# A nanobody against the molybdopterin synthase sulfur carrier subunit

Target, the molybdopterin synthase sulfur carrier subunit from Phycisphaerae: MKVDVLLFAQLADAVGARSLSVDMADGATVDDVMTRLAETHEPIRVMRETIAVALDERYVGEGTRVRDGCTLALIPPVSGG

Starting nanobody, numbered sequentially along the chain: QVQLVESGGGLVQPGGSLRLSCAASGFPHPPVYMNWYRQVPGQGLEWVTSIEIGGTPYYADSVKGRFTVSRDNPKSTVSLQMNSLKPEDTGVYYCMAIDMYYEVRFHWGQGTQVTVSS

Folding the sequences together gives this model.
Amino acid sequence: MKVDVLLFAQLADAVGARSLSVDMADGATVDDVMTRLAETHEPIRVMRETIAVALDERYVGEGTRVRDGCTLALIPPVSGG
Amino acid sequence: QVQLVESGGGLVQPGGSLRLSCAASGFPHPPVYMNWYRQVPGQGLEWVTSIEIGGTPYYADSVKGRFTVSRDNPKSTVSLQMNSLKPEDTGVYYCMAIDMYYEVRFHWGQGTQVTVSS
Repeated sequence: MKVDVLLFAQLADAVGARSLSVDMADGATVDDVMTRLAETHEPIRVMRETIAVALDERYVGEGTRVRDGCTLALIPPVSGG
Repeated sequence: QVQLVESGGGLVQPGGSLRLSCAASGFPHPPVYMNWYRQVPGQGLEWVTSIEIGGTPYYADSVKGRFTVSRDNPKSTVSLQMNSLKPEDTGVYYCMAIDMYYEVRFHWGQGTQVTVSS
């Protein structure tokens, strides 16, 4: 299944993209997606503990299952704080 | 209830300027991020700019040097000054707020039309 990923602010700048797409196995969770992204994108790995995650524009738990065509938003902490 | 209302769109000639405004109401605290997106005919939504609660701005490469985003937290408004407008800037401009007070939530306005044409 396909998961669309949106990146914001300094995280998007560090990755060099505002969006990504990843293929995930059926039954994958938000945590599985974040693990996959951290393995392939060092800025996500480095900031993982501080990134807020929203699935389809809402907060979800790490065990929430993703769906085909969903959007996962990665929102870093504000830079000035 | 949370609401975002955009204004300031219109028809302008290439090289002209417009100032968009987004009035935010019903938020218990200023949103952590305020964003502008645009819908170009025949394309998906395109990110244009973001501004953090503390005022740090981010711009798409296509608008850097021409657009300036600002926010006034006491007045609950965000503004987008668009200078040196080009035909490719034509689209419906949406204000989007990322609210993180209780949990992460996105809120969208209804959009305002910007048309850059001779």

All structures and binding effects here come from computer modelling, not from measurement.

## The CDR loops

What happens with Y58W and I98L? In the binder's CDR2, Tyr58 rests on target Ala9 and hydrogen-bonds to Gln10, while Ile98 in CDR3 lies against target Phe8 and Ile75. The mutant ranks far lower than the starting baseline and cannot be placed reliably. Tryptophan's bulk or leucine's different branching may spoil the fit.

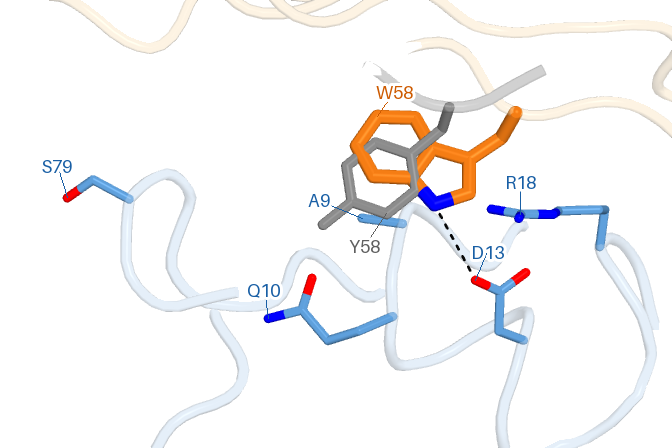
Y58W near target Ala9, Gln10 and Asp13, with the old side chain gray, the new one orange and target residues blue. Each close-up shows one of several predicted models, with close polar atoms joined by dashes; the discussion ignores those that don't recur across predictions.

How does I98L fare with E103G, which removes a CDR3 side chain touching target Tyr59? Predicted affinity falls, again without a dependable binding arrangement. Leucine is common to both losses, though glycine could also loosen the loop.

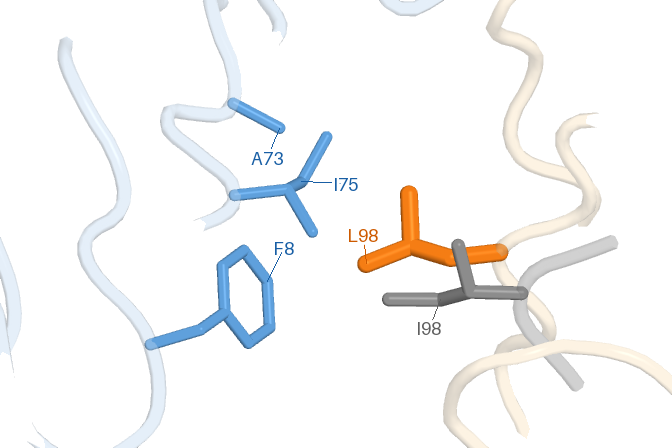
I98L beside target Phe8, Ala73 and Ile75.

What about V32E, V104P and R105K? Binder Val32, in CDR1, grazes target Val78. In CDR3, Val104 touches target Ala54 and shares a backbone hydrogen bond with Tyr59, and Arg105 sits near the similarly charged target Arg58. This mutant ranks higher and becomes the baseline. Glu32 now rests on target Val78, Lys105 on Arg58, and Pro104 on Tyr59, with the backbone bond intact. Binder Ile53 and Phe106 also gain contacts with target Val78 and Ala54, respectively. Proline may steady the loop, but the three replacements share the credit.

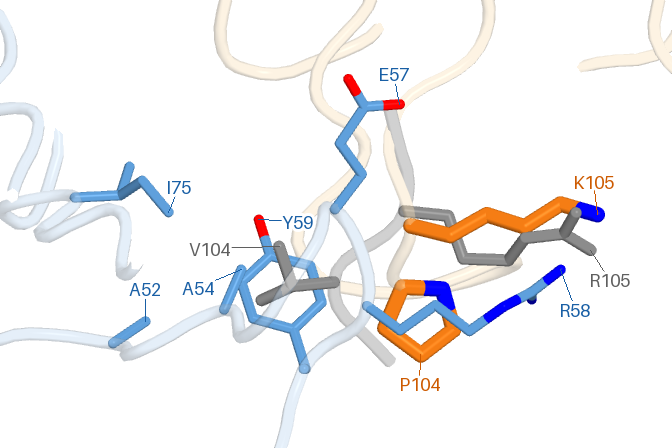
V104P and R105K near target Ala54, Arg58 and Tyr59.

What do I53L and G54N do in CDR2, where Ile53 leans on target Val78 and Gly54 has no lasting contact? The mutant ranks below the baseline. Leu53 only brushes target Val78, and Asn54 hardly reaches Ser79. Asparagine may cost the turn some of glycine's backbone freedom while adding little contact.

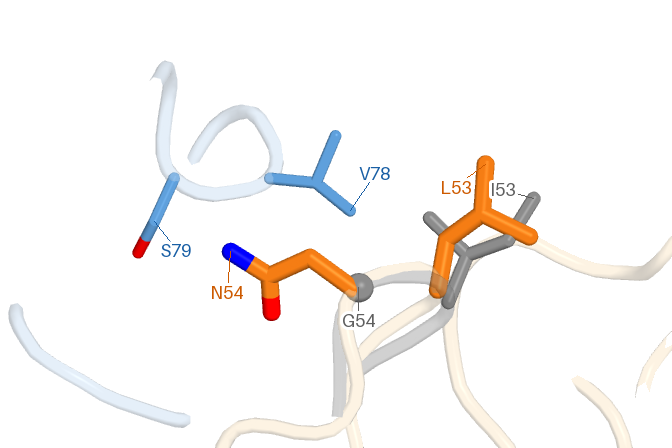
G54N and I53L beside target Val78 and Ser79.

## The aromatic side chains

How do Y33H, D99G and F106S compare? In CDR1, Tyr33 covers target Ala9, Ile75 and Val78 and hydrogen-bonds to the Pro76 backbone. In CDR3, Asp99 skims target Tyr59, while Phe106 contacts Phe8, Ala54, Glu57, Ala73 and Ile75 and pairs its backbone with Glu57. Predicted affinity falls sharply, and no convincing complex forms. Replacing two large rings with smaller, more polar groups probably strips away much of the hydrophobic contact.

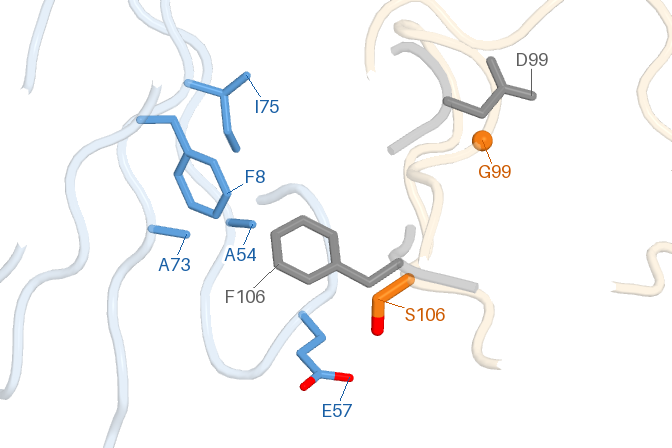
F106S and D99G, overlaid on the baseline's pose, near target Phe8, Ala54, Glu57 and Ile75.

And Y33F, I98V and M100H? All three original binder residues touch target Ile75, with Met100 reaching it from CDR3. The mutant ranks much lower, and its placement is uncertain. Phenylalanine lacks the hydroxyl for bonding to target Pro76, valine is shorter than isoleucine, and histidine is more polar than methionine. Any of these could contribute.

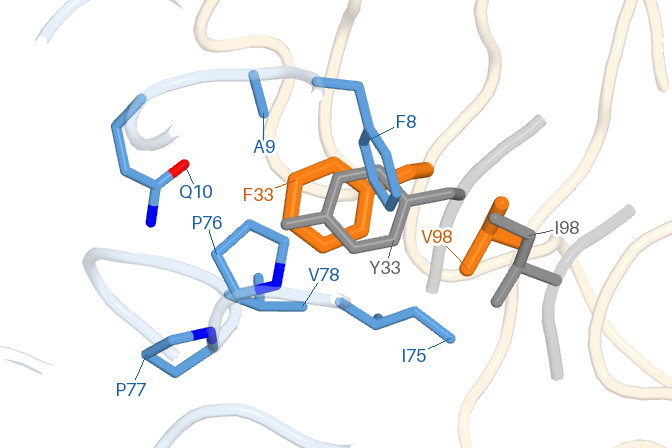
Y33F and I98V near target Phe8, Ile75, Pro76 and Val78.

What follows from P104M and F106L, at the CDR3 residues whose backbones bond to target Tyr59 and Glu57? Predicted affinity falls. Met104 lies along target Ala52, Val53 and Ala54 and bonds to the Leu55 backbone instead, while Leu106 touches only Asp56 and Ala73. The loop appears to slip along the target's strand, losing both original bonds.

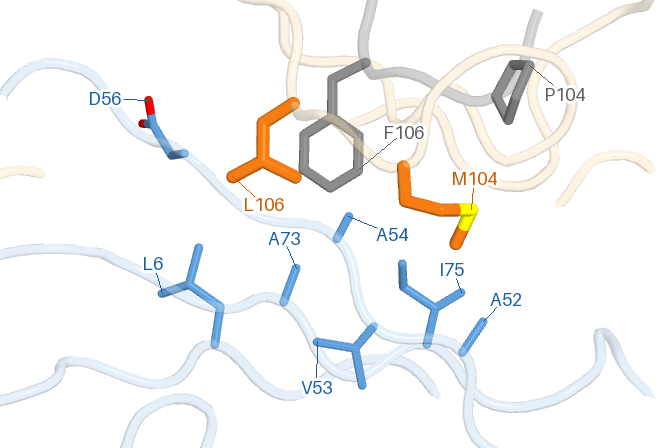
F106L and P104M near target Ala52, Ala54, Asp56 and Ala73.

Where do Y58N and M100F lead, given that binder Tyr58 meets target Ala9 and Gln10, and Met100 meets Ile75? The ranking drops steeply, and the model finds no trustworthy placement. Asparagine gives up the ring that covers target Ala9, and rigid phenylalanine may fit poorly where methionine can bend.

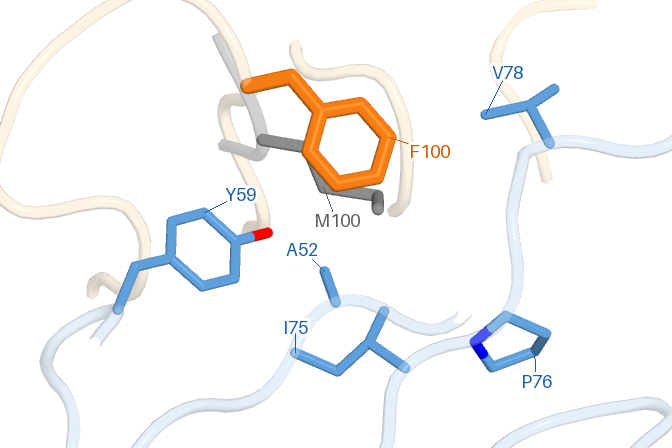
M100F among target Ala52, Tyr59 and Ile75.

## CDR2 and the edge of the target's sheet

What is the effect of G54P and K105D? Binder Gly54 has no regular partner, and Lys105 lies against target Arg58 despite their like charges. The mutant ranks far below the baseline. Pro54 reaches target Gly80, but Asp105 leaves Arg58 and merely grazes Glu57. Aspartate may be too short for the original contact or be repelled by that glutamate, and proline may distort CDR2.

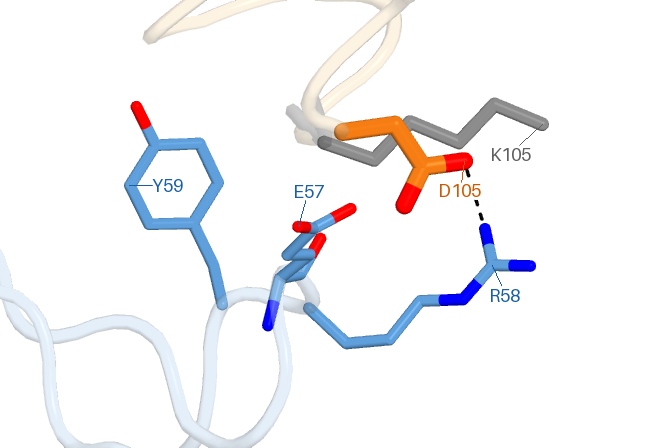
K105D beside target Glu57, Arg58 and Tyr59.

What if P104Q and F106E replace the binder's proline on target Tyr59 and its ring over the patch around Ala73 and Ile75? Predicted affinity falls a long way. Gln104 still touches target Tyr59 and Glu106 touches only Glu57, with both backbone bonds gone. Binder Tyr33 and Asn35 gain contact with target Phe8, but Trp47, Ile53 and Lys105 lose their partners. A carboxylate probably suits neither the hydrophobic patch nor the acidic neighbor.

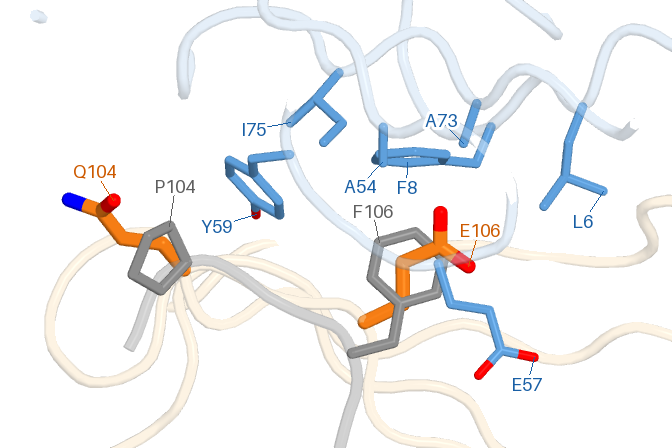
F106E and P104Q near target Glu57, Tyr59, Ala73 and Ile75.

How do T56G, I98L and K105R perform? Binder Thr56, in CDR2, lightly touches target Ser79 and Gly81, Ile98 sits on Phe8 and Ile75, and Lys105 on Arg58. This mutant ranks far lower. Gly56 makes no stable contact and Leu98 keeps isoleucine's partners, but the nanobody shifts, moving Arg105 to target Leu55 and Val60. Binder Pro104 loses its bond to target Tyr59, and Phe106 leaves Ile75, which probably matters more than the contacts gained.

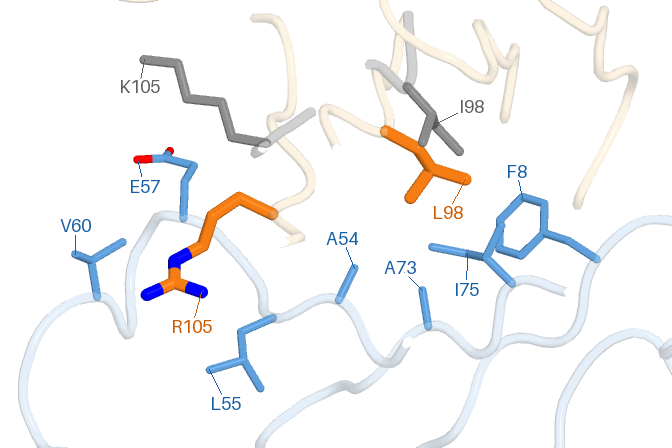
I98L and K105R near target Phe8, Leu55, Val60 and Ile75.

## Around the target's Ile75 and Val78

What comes of I53L with E103M? In the baseline, binder Ile53 rests on target Val78, and Glu103 no longer has a consistent contact. Predicted affinity rises greatly, making this the new baseline. Leu53 just brushes target Val78 and Met103 just brushes Tyr59, while binder Met100 gains target Pro76 and Pro77. These modest changes do not readily explain so large a gain. Since I53L also appears in an earlier loss, E103M is the likelier cause, perhaps by helping CDR3 settle.

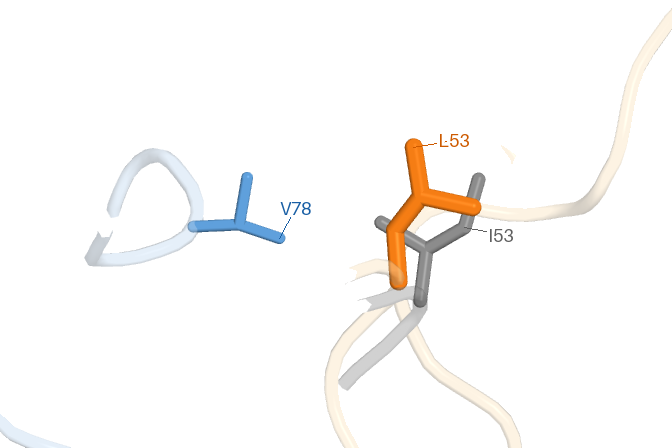
I53L beside target Val78.

How about I98S and P104M, where binder Ile98 covers target Phe8 and Ile75, and Pro104 bonds to the Tyr59 backbone? The mutant ranks lower. Met104 keeps that bond and rests on target Tyr59, but Ser98 only skims Phe8 and Tyr59. Binder Met100 moves from target Ile75 and Pro76 toward Tyr59, and binder Asp99 loses a hydrogen bond to that tyrosine. Small, polar serine probably leaves the hydrophobic center underfilled.

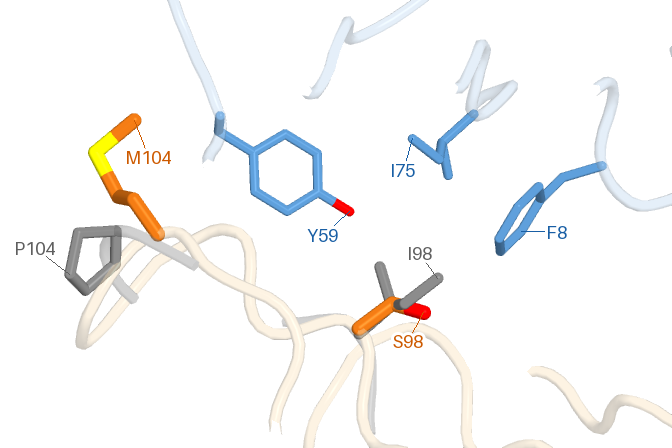
P104M and I98S near target Phe8, Tyr59 and Ile75.

What do L53Y, K105Y and F106N bring? Binder Leu53 grazes target Val78, Lys105 leans on Arg58, and Phe106 spans Ala54, Glu57, Ala73 and Ile75. Predicted affinity falls heavily, and the complex is poorly defined. Polar asparagine in place of the ring is a plausible cause, though either tyrosine could add to the loss.

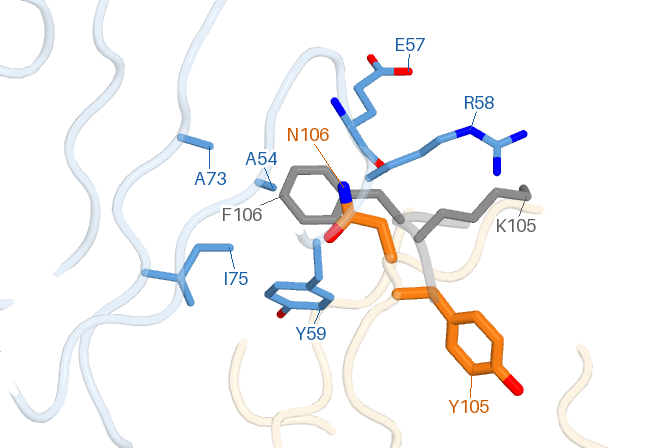
F106N and K105Y near target Glu57, Arg58, Ala73 and Ile75.

What happens when I98M and K105H alter the binder's contacts with target Phe8, Ile75 and Arg58? The mutant ranks higher and takes over as the baseline. Both new side chains keep the old partners. Binder Tyr33 adds a hydrogen bond to the target's Pro77 backbone, Tyr58 settles against target Gln10, and Met100 trades target Pro76 and Pro77 for Ala52. Flexible methionine may fit the patch better, and mostly neutral histidine may ease repulsion from target Arg58.

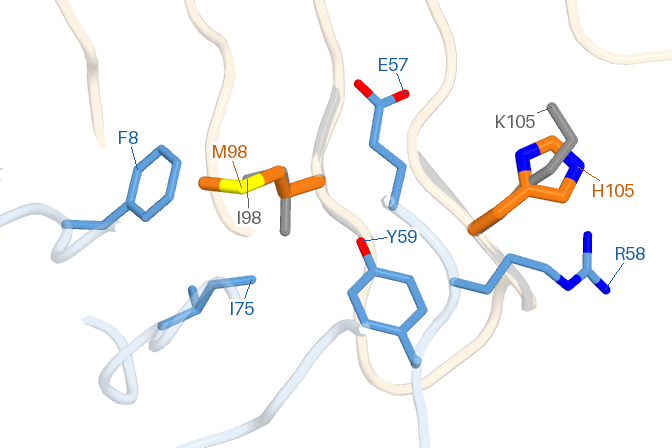
I98M and K105H near target Phe8, Arg58 and Ile75.

## The contacts of CDR1 and CDR3

How does the binder respond to Y33S, D99K and F106V? Its Tyr33 bonds to the backbones of target Pro76 and Pro77, Asp99 makes a backbone hydrogen bond with target Tyr59, and Phe106 spans the patch from Ala54 to Ile75. The ranking falls far, with no credible placement. Serine and valine are probably too small to stand in for the rings, and the charge reversal may disturb CDR3.

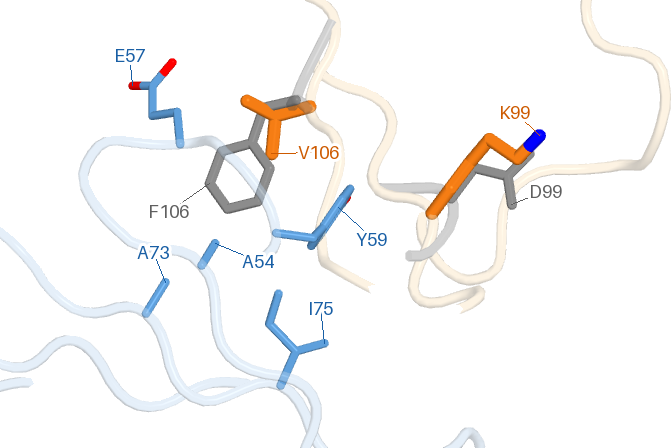
F106V and D99K, overlaid on the baseline's pose, near target Ala54, Tyr59 and Ile75.

What about L53F and H105D, with binder Leu53 at the fringe of target Val78 and His105 against Arg58? Predicted affinity falls sharply. Phe53 still only grazes target Val78, while Asp105 forms a salt bridge with Arg58. However, binder Tyr33 loses its bond to target Pro77, Asp99 its bond to Tyr59, and Met100 its contact with Ile75. An exposed salt bridge seems insufficient to offset those losses, whichever replacement causes them.

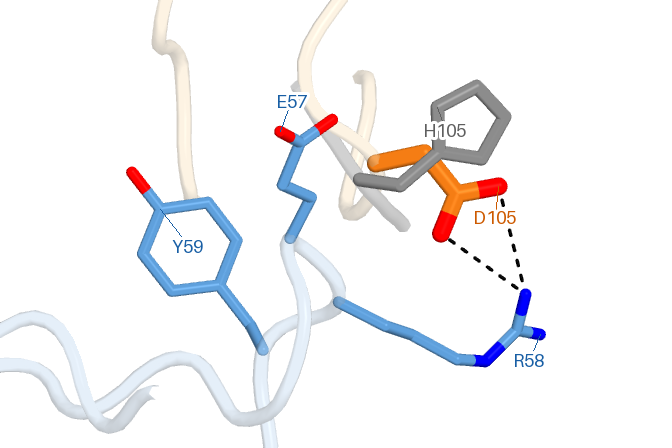
H105D beside target Glu57, Arg58 and Tyr59.

## The interface as a whole

The best design carries V32E, I53L, I98M, E103M, V104P and R105H. It ranks far higher than the start and has a confidently predicted interface.

Its sequence: QVQLVESGGGLVQPGGSLRLSCAASGFPHPPEYMNWYRQVPGQGLEWVTSIELGGTPYYADSVKGRFTVSRDNPKSTVSLQMNSLKPEDTGVYYCMAMDMYYMPHFHWGQGTQVTVSS

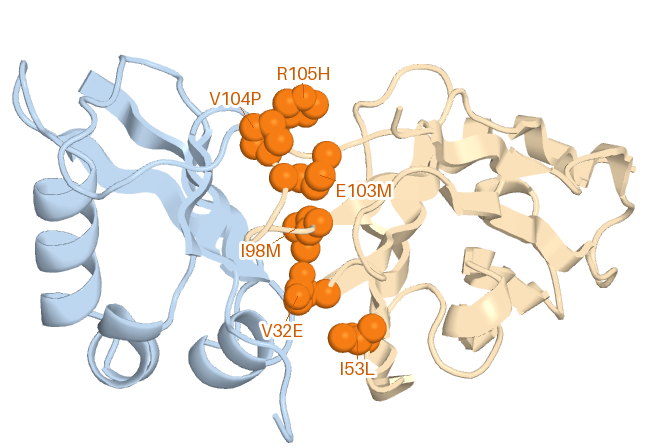
The whole complex, with the target pale blue, the binder pale orange and side chains that differ from the start as orange spheres.

The predictions favor a binder that covers the target's hydrophobic patch around Phe8, Ala73 and Ile75. Binder Phe106 and Tyr33 supply the rings, with tyrosine also hydrogen-bonding to the target's Pro76 and Pro77 backbones. Flexible methionines at binder positions 98 and 100 fill in beside them.

Around this center, the favored design bonds its Pro104 and Phe106 backbones to target Tyr59 and Glu57, and places histidine at 105 against target Arg58. Binder Tyr58 covers target Ala9, Gln10 and Asp13, while Glu32 and Glu52 hold the tail at target Val78 and Ser79. Framework Trp47 and Trp108 meet target Arg18 and Glu57. Methionine is favored at binder position 103 despite little direct contact.

The predictions argue against replacing binder Tyr33, Tyr58, Gly54 or Phe106, against leucine, valine or serine at 98, and against aspartate at 105, even when it forms a salt bridge. Every replacement comes in combination with others, so these preferences are inferences from recurring patterns.